Biochemist: The target is a DUF488 domain-containing protein from Corynebacterium.

Target sequence: MSDMKLFTVGYSKKSAEEFFDLLRDNGVKRVVDIRRHNTNQLAGFTKQDDLAWFLDVIVGIDYEHVLELAPSEELMHAYRKEGLPFDEFAEKLRKQFDDRKMPTKATFDCAALLCSEADPSTCHRLVAAEYLAEKWSGVEVIHL

Starting minibinder sequence: NRRAIIREIYRLIDALSAATLDKYLAKLRKRLAQNEGLSKDEILEIVLRVLQEAEAEQKAEEQQ

Predicted starting complex, target first:
């Protein structure tokens, strides 16, 4: 029996209603934003300050930006622009995580790791969720 | 009621272009910083009114 749930979620291809209802209906208490870049003016409601606001006002969900779970610029460039395969990307990313001081387990209880992609299977949120689930016992990972 | 306001806010978020939404949310942040002590319901009413204004502006621009 797990002692905590860790969600992942992407906002692409969802309406605003779908996105916020999905979080509320699943009992998400905190969005943990793991995007390295989340202040682009064209991000719409997902721009960092706007998203934190909507989460608080509409659904009462906390927001935290955790850069420790984002790939470095160089690693993301290698993956997105230079064709680094996902399995090699994941291996290198885990090494980056090993060198960082992660937030405590409590930060991730009923949290949803957020990035843009609709499909988690090629997103760094998959790597981050699996990394945390290996680090701590009793974690159930749920991809929304 | 509150649920109806939230549903209309969701529709407006999806109906507005990213540029229009960003412009009006910046205005909203400044306005609410000047009005401390508002309840969440009062904030939602203000958000609704500001986004309705944004939609009207966007529609007017689309017809030019």
């Amino acid at each position: 029996m797990s002692d905590m749930k860790l969600f992942t979620v992407g906002y692409s291809k969802k309406s605003a209603e779908e996105f916020f209802d999905l979080l509320r209906d699943n009992g998400v208490k905190r969005v943990v934003d793991i995007r390295r870049h989340n202040t682009n003016q064209l991000a719409g409601f997902t721009k960092q300050d706007d998203l934190a606001w909507f989460l608080d006002v509409i659904v009462g969900i906390d927001y935290e930006h955790v850069l420790e779970l984002a790939p470095s610029e160089e690693l993301m460039h290698a993956y997105r622009k230079e064709g680094l395969p996902f399995d090699e990307f994941a291996e290198k990313l885990r090494k980056q995580f090993d060198d960082r001081k992660m937030p405590t387990k409590a930060t991730f209880d009923c949290a949803a790791l957020l990035c843009s992609e609709a499909d988690p299977s090629t997103c760094h949120r998959l790597v981050a969720a699996e990394y945390l689930a290996e680090k701590w016992s009793g974690v159930e990972v749920i991809h929304l | 009621n509150r649920r109806a306001i939230i549903r209309e806010i969701y529709r407006l978020i999806d109906a507005l272009s990213a540029a229009t939404l960003d412009k009006y949310l910046a205005k909203l942040r400044k306005r609410l910083a000047q009005n401390e002590g508002l309840s969440k319901d009062e904030i939602l009413e203000i958000v609704l009114r500001v986004l309705q204004e944004a939609e009207a502006e966007q529609k007017a621009e689309e017809q030019q």

Structural biologist: Every structure and binding outcome here is a computed prediction, with nothing measured.

Biochemist: What do the binder edits Leu21→Ile and Asp22→Ser do?

Structural biologist: They are predicted to be tolerated, with no clear gain, so the starting design remains the current lead. Ile21 stays against the target's Gly44 and trades Phe45 for Phe54. Asp22 pairs with target Lys47 but sits near the like-charged Asp50, whereas serine hydrogen-bonds to both. Losing an attraction and a repulsion may even out.

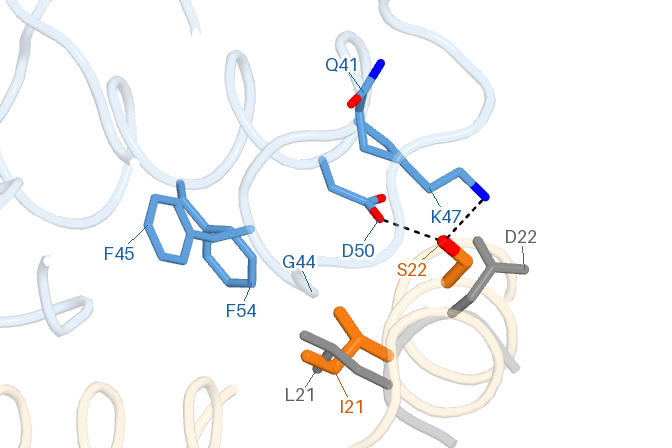
Leu21→Ile and Asp22→Ser near target Phe45, Lys47, Asp50 and Phe54, with old side chains gray, new ones orange and target residues blue. Only one of the repeated predictions is pictured each time, with dashes for its possible hydrogen bonds; only those that persist from model to model count as bonds in the text.

Biochemist: What about Ile9→Phe, in the first helix?

Structural biologist: Predicted affinity decreases. Ile9 only grazes the target's Ile58, while phenylalanine lies against both Ile58 and Phe54. The added contact doesn't explain the loss.

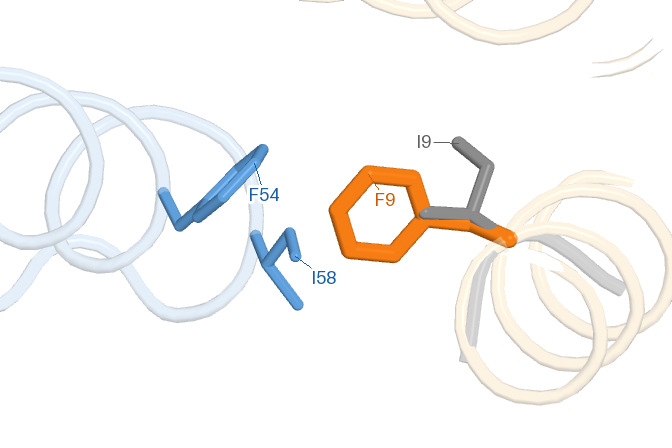
Ile9→Phe beside target Phe54 and Ile58.

Biochemist: And Ile9→Ser with Asp22→Trp?

Structural biologist: That design comes out far behind in the prediction. Ser9 has no lasting contact with the target, and Trp22 rests on target Gln41 and Lys47 without the salt bridge. Either edit could be responsible.

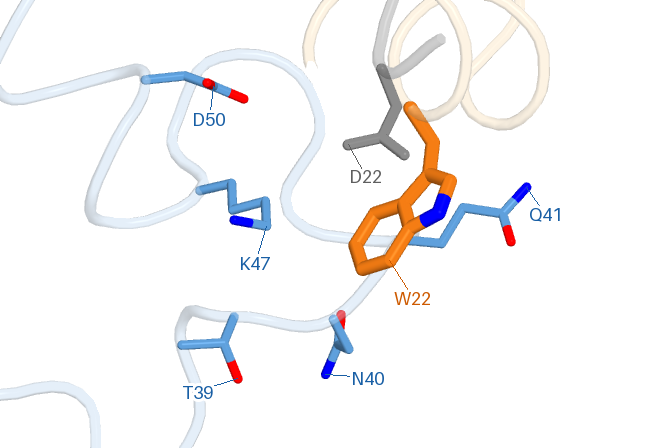
Asp22→Trp near target Gln41, Lys47 and Asp50.

Biochemist: How do Asp14→Tyr and Leu21→Asn fare?

Structural biologist: They are predicted to be very damaging, and the binder can't be placed reliably. In the current lead, Asp14 hydrogen-bonds to the backbone of target Ala16, and Leu21 covers target Gly44 and Phe45. Both interactions are plausibly disturbed.

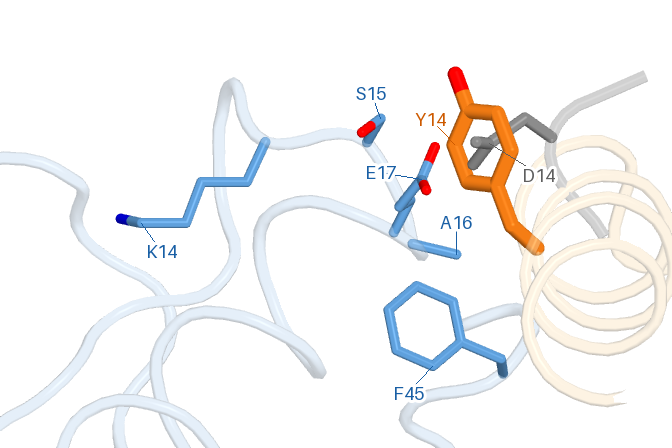
Asp14→Tyr, overlaid on the earlier design's pose, near target Ser15, Ala16 and Phe45.

Biochemist: What happens with Tyr10→Ile and Asp14→Arg?

Structural biologist: The modelled interaction gets much weaker, leaving the binder's position uncertain. Tyr10 ordinarily spans the target's Ala16, Glu17, Phe20 and Ile58. Isoleucine may be too small for that patch, and arginine reverses the charge at binder position 14, but their effects can't be separated.

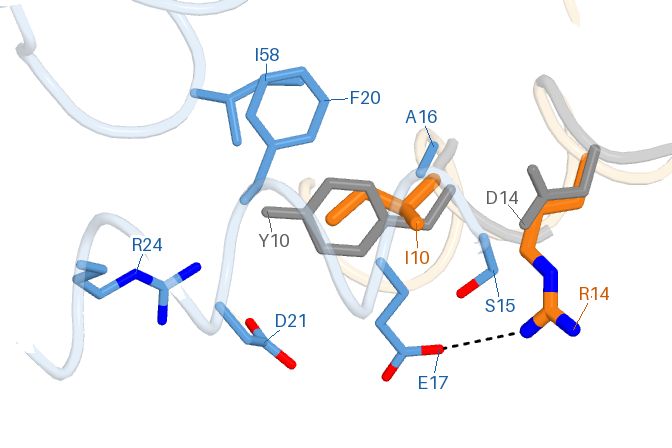
Tyr10→Ile and Asp14→Arg with target Ala16, Glu17, Phe20 and Ile58.

Biochemist: And Leu25→Arg, in the second helix?

Structural biologist: It is predicted to bind far more weakly. Leu25 sits against the target's Asp50 and Phe54. Arginine forms a salt bridge with Asp50, but leaves Phe54 and approaches the target's positive Lys47. The new ion pair probably can't repay that repulsion and the lost hydrophobic contact.

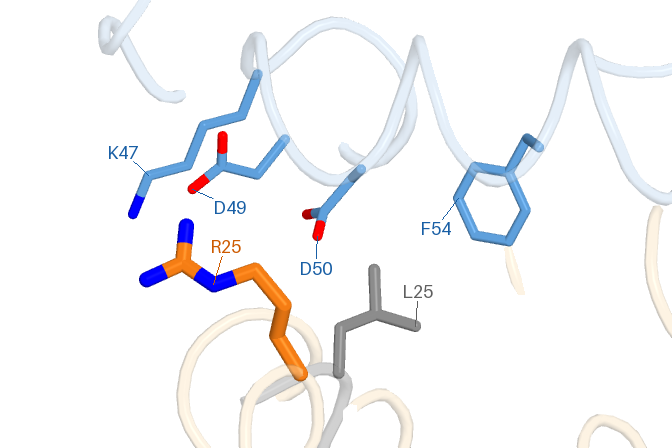
Leu25→Arg among target Lys47, Asp49, Asp50 and Phe54.

Biochemist: What about Arg2→Lys with Ala18→Gln?

Structural biologist: Predicted affinity is about unchanged, and neither edit is kept. Binder position 2 has no consistent partner either way. Ala18 touches target Leu42, while glutamine reaches target Ala43 and hydrogen-bonds to the Gly44 backbone. The binder's Leu21 loses target Phe45, perhaps offsetting that bond.

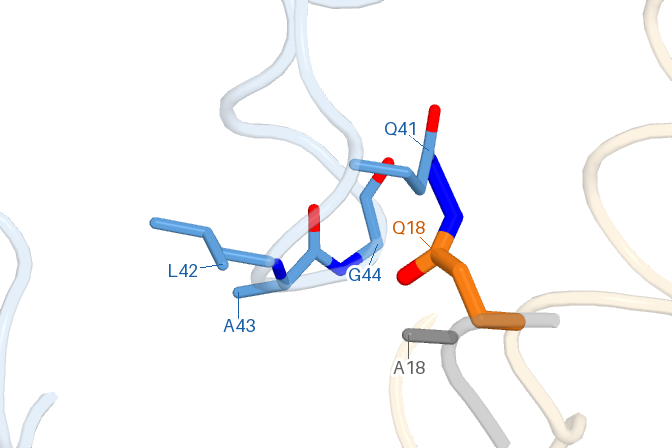
Ala18→Gln beside target Gln41, Leu42, Ala43 and Gly44.

Biochemist: How about Asp22→His and Lys40→His?

Structural biologist: This design comes out ahead in the prediction and becomes the current lead. His22 hydrogen-bonds to target Lys47 without putting a negative charge beside Asp50. In the third helix, Lys40 only skims target Asp56 and Val57, whereas His40 hydrogen-bonds to the Val57 backbone. The binder's Leu21 and Leu25 also gain contact with target Phe54 and Trp53, respectively. Either histidine could be behind the gain.

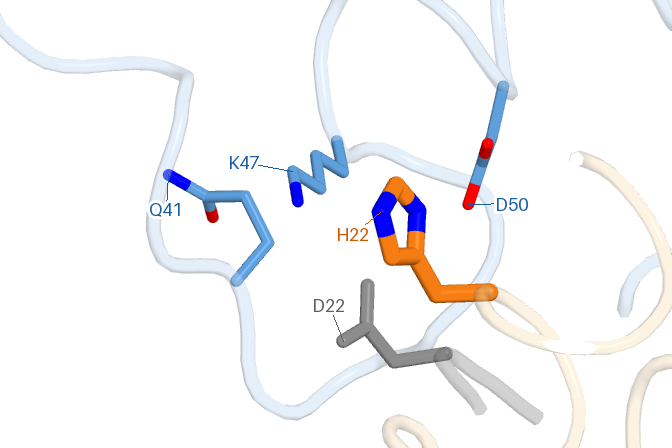
Asp22→His near target Gln41, Lys47 and Asp50.

Biochemist: With those histidines in place, what does Asp14→Gln do?

Structural biologist: The modelled interaction gets weaker. Glutamine keeps the hydrogen bond to the target's Ala16 backbone but no longer nestles against that residue, and binder His22 loses its bond to target Lys47. Ala16 begins a helix, where exposed backbone amides may prefer a short, negatively charged partner.

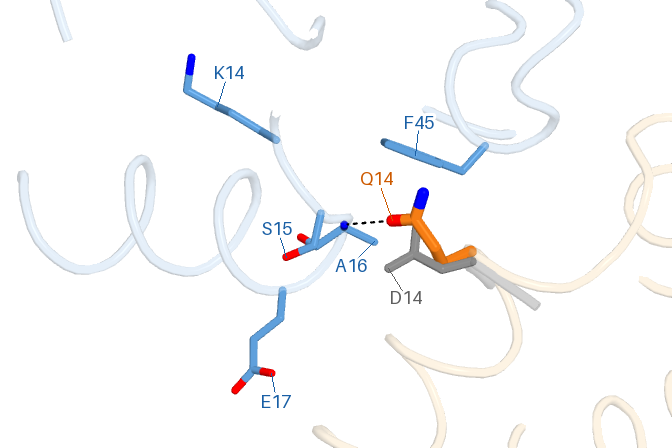
Asp14→Gln beside target Ser15, Ala16 and Glu17.

Biochemist: And Leu21→Tyr?

Structural biologist: Predicted affinity decreases sharply. Tyrosine retains leucine's contacts with target Phe45 and Phe54 and adds Gly44 and Asp50, so lost contacts aren't the explanation. Its ring and hydroxyl may be too bulky or polar for this space.

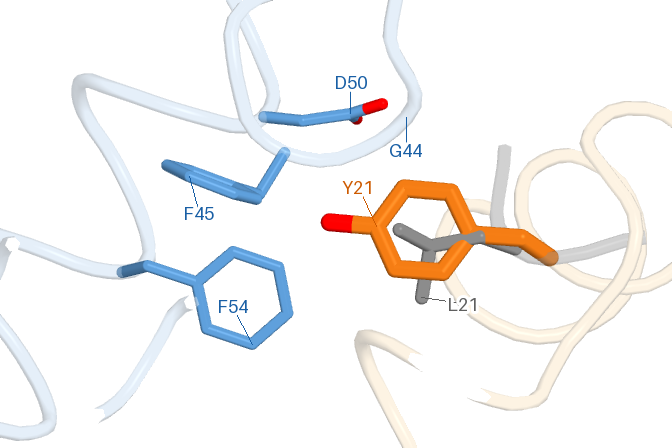
Leu21→Tyr among target Gly44, Phe45, Asp50 and Phe54.

Biochemist: What comes of Tyr10→Phe with Asp14→Pro?

Structural biologist: The pair is predicted to be highly damaging. Phe10 keeps tyrosine's contacts and adds target Val59. Pro14 still touches target Ala16 but loses the hydrogen bond, and binder His22 leaves target Lys47. Proline, which can also distort a helix, is the likelier cause, though it isn't isolated here.

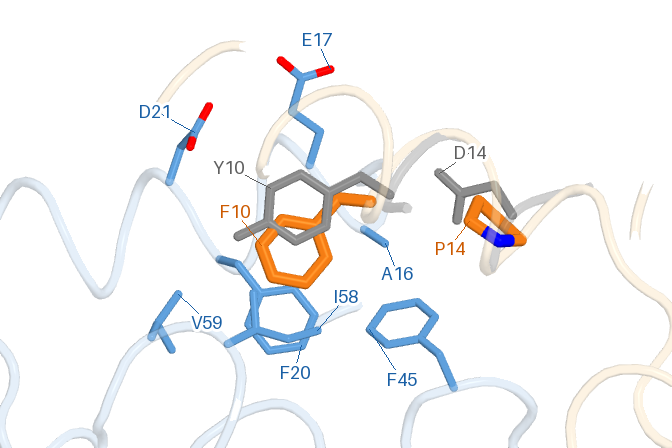
Tyr10→Phe and Asp14→Pro with target Ala16, Phe20, Ile58 and Val59.

Biochemist: What about Leu25→Met and Val47→Ala?

Structural biologist: The design is predicted to bind more tightly, so both edits join the current lead. Met25 meets the same target residues as leucine: Asp50, Trp53 and Phe54. Ala47, like valine, touches Trp53, and the binder's Ile43 regains contact with that ring. Flexible methionine and smaller alanine may fit around it better, though the contacts reveal little.

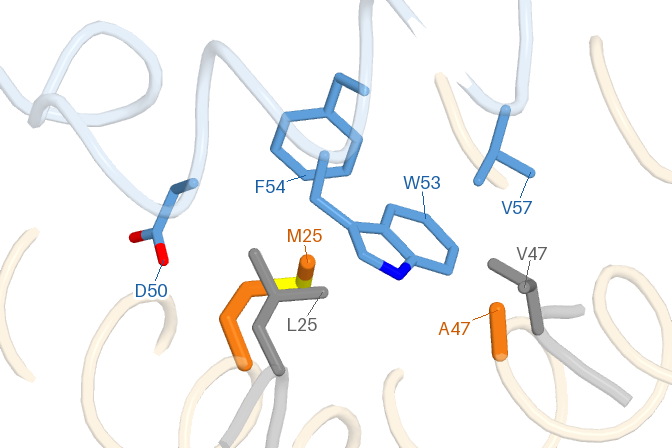
Leu25→Met and Val47→Ala around target Asp50, Trp53, Phe54 and Val57.

Biochemist: How do Asp14→Trp and Ala18→Thr compare with that?

Structural biologist: They come out far behind in the prediction. Thr18 hydrogen-bonds to the backbone of target Gln41, which alanine hardly reaches. Trp14 lies against target Lys14, Ser15 and Phe45 but gives up the bond to Ala16, which may be the greater cost.

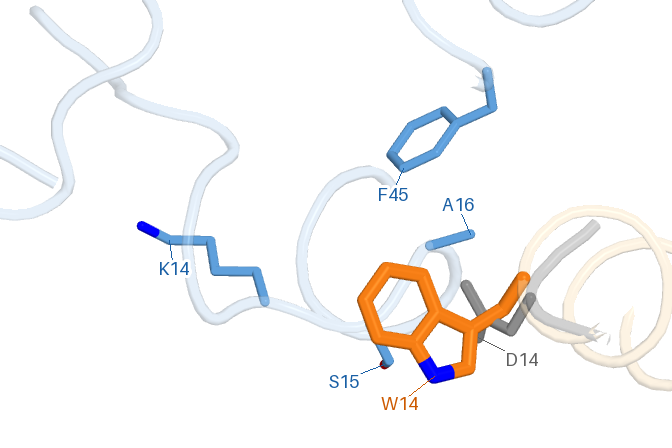
Asp14→Trp beside target Lys14, Ser15, Ala16 and Phe45.

Biochemist: And Asp14→Val with Leu32→Val?

Structural biologist: That design is predicted to bind more weakly. Val14 touches target Phe45 instead of Ser15 and Ala16, and its side chain can't hydrogen-bond. The shorter Val32 scarcely reaches target Trp53, where leucine rests. Both losses could contribute.

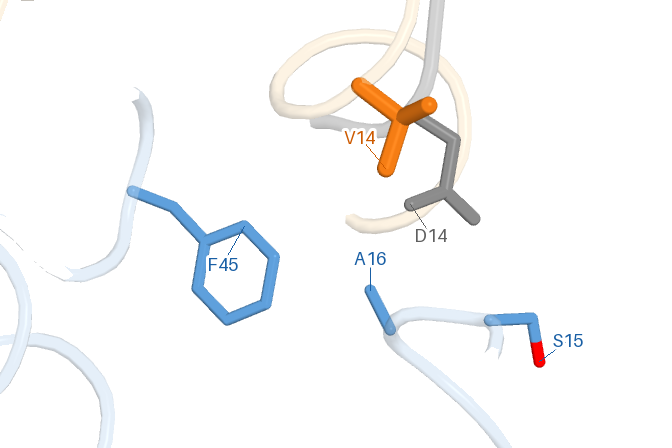
Asp14→Val near target Ser15, Ala16 and Phe45.

Biochemist: What do Ile13→Val and Ala18→Gly do?

Structural biologist: They are predicted to be tolerated, but don't displace the current lead. Val13 preserves isoleucine's contacts with target Ala16, Phe45 and Phe54. Gly18, like alanine, only brushes target Gln41 and Gly44, so trimming these side chains seems to cost little.

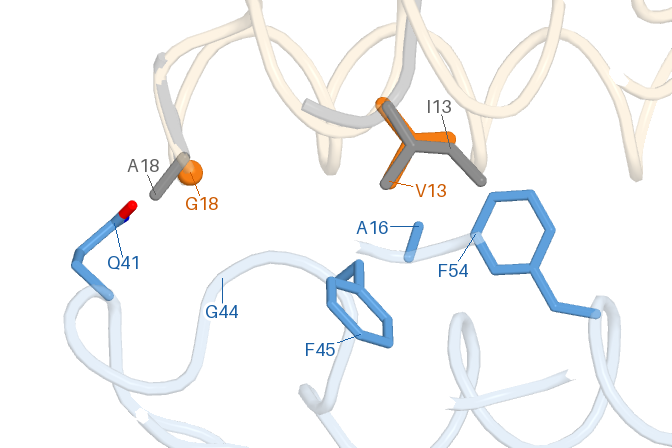
Ile13→Val and Ala18→Gly with target Ala16, Gln41, Gly44, Phe45 and Phe54.

Biochemist: How about Ile13→Lys and Leu28→Tyr?

Structural biologist: Predicted affinity decreases greatly, and no dependable binding arrangement emerges. Lysine would bring a charge into Ile13's hydrophobic site, while tyrosine might crowd target Trp53, where Leu28 sits. Both explanations are tentative.

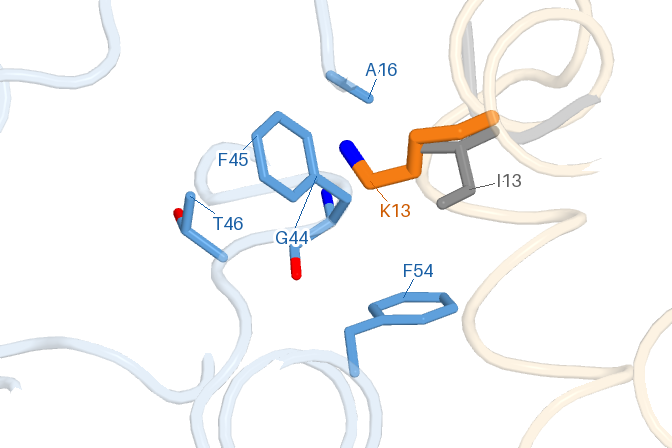
Ile13→Lys, overlaid on the earlier design's pose, near target Ala16, Phe45 and Phe54.

Biochemist: And Thr20→Ile, in the second helix?

Structural biologist: It is predicted to be advantageous and enters the current lead. Neither residue makes sustained contact with the target, although binder Arg29 gains a hydrogen bond to the target's Asp49 backbone. The effect is presumably indirect, perhaps because isoleucine suits a helix better than threonine.

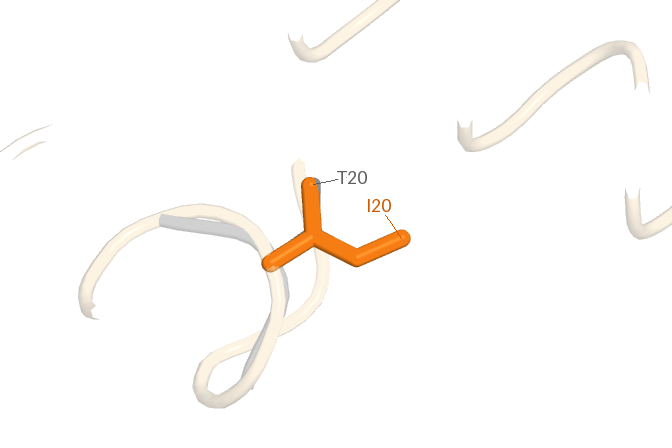
Thr20→Ile, with no target residue close enough to be drawn.

Biochemist: What happens with Leu28→Trp and Ile43→Arg?

Structural biologist: The modelled interaction gets far weaker. Both original residues lean on target Trp53, and neither replacement does. Trp28 finds no stable target partner, while Arg43 pairs with target Asp56 and touches Val57. Binder Arg7 also loses its salt bridge to target Glu17. Reduced packing around Trp53 is a plausible cause.

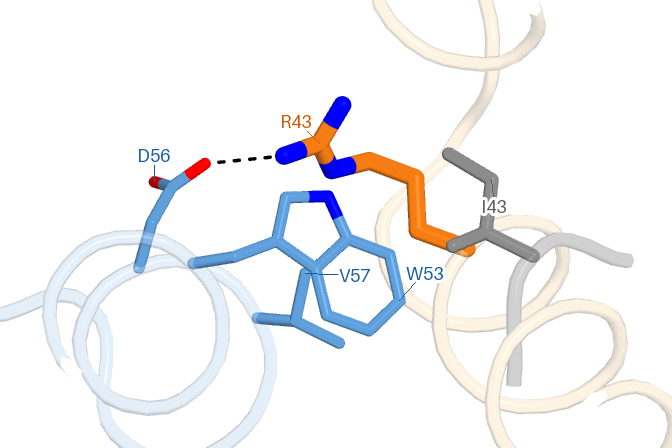
Ile43→Arg near target Trp53, Asp56 and Val57.

Biochemist: What about Asp14→Leu?

Structural biologist: It is predicted to bind much more weakly. Leucine keeps contact with target Ser15 and Ala16 and adds Phe45, but the hydrogen bond to Ala16 disappears, as does one from the binder's Ala19 backbone to target Gln41. Leucine resembles aspartate in shape, which suggests the carboxylate is what matters.

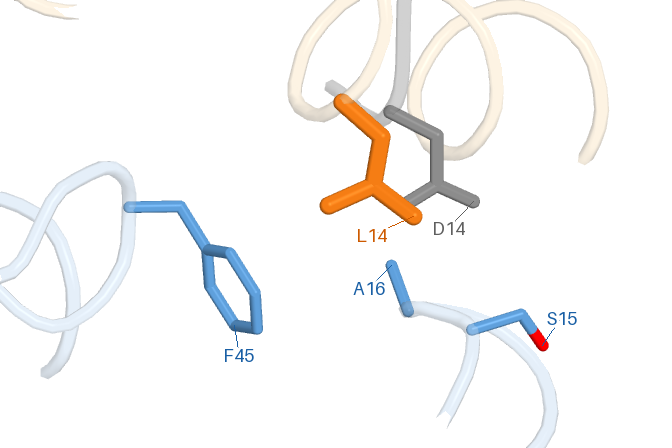
Asp14→Leu beside target Ser15, Ala16 and Phe45.

Biochemist: Which design is best overall?

Structural biologist: The one carrying Thr20→Ile, Asp22→His, Leu25→Met, Lys40→His and Val47→Ala. It comes out far ahead of the start in the prediction, with a confidently modelled interface.

Final sequence: NRRAIIREIYRLIDALSAAILHKYMAKLRKRLAQNEGLSHDEILEIALRVLQEAEAEQKAEEQQ

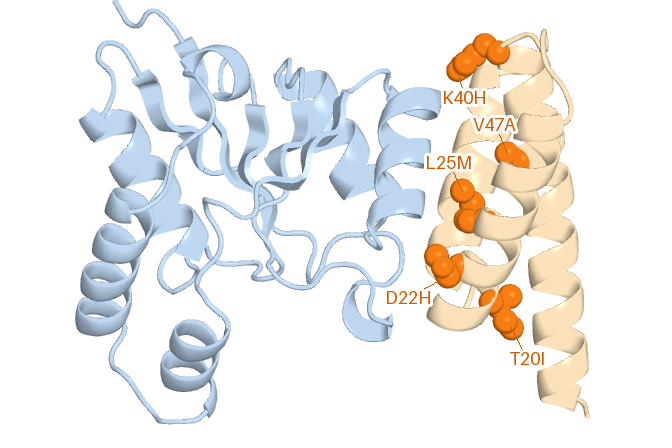
The final complex, with the target pale blue, the binder pale orange and side chains that differ from the start as orange spheres.

Biochemist: So what does this target want from a binder?

Structural biologist: The predictions favor a closely fitted hydrophobic face with polar anchors. On the binder's first helix, Tyr10 covers target Phe20 and Ile58, isoleucine or valine at 13 meets target Phe45 and Phe54, and Arg7 pairs with target Glu17. Asp14 bonds to the target's Ala16 backbone, and every design replacing it falls behind.

On the other helices, they favor binder Leu21 against target Phe45, and nonpolar Met25, Leu28, Leu32, Ile43 and Ala47 around target Trp53. The binder's His22 and Arg29 engage target Asp50, and His40 bonds to the target's Val57 backbone, though the histidines are supported only as a pair, as are Met25 and Ala47. Binder Ile20 appears to help from outside the interface.

The predictions disfavor aromatic rings at binder positions 9 and 21 and arginine at 25. Positive charges at 13 and 43 also look risky, although each comes with a second edit. Extra contacts seem a poor trade for the Asp14 anchor or the snug fit around the target's aromatic residues.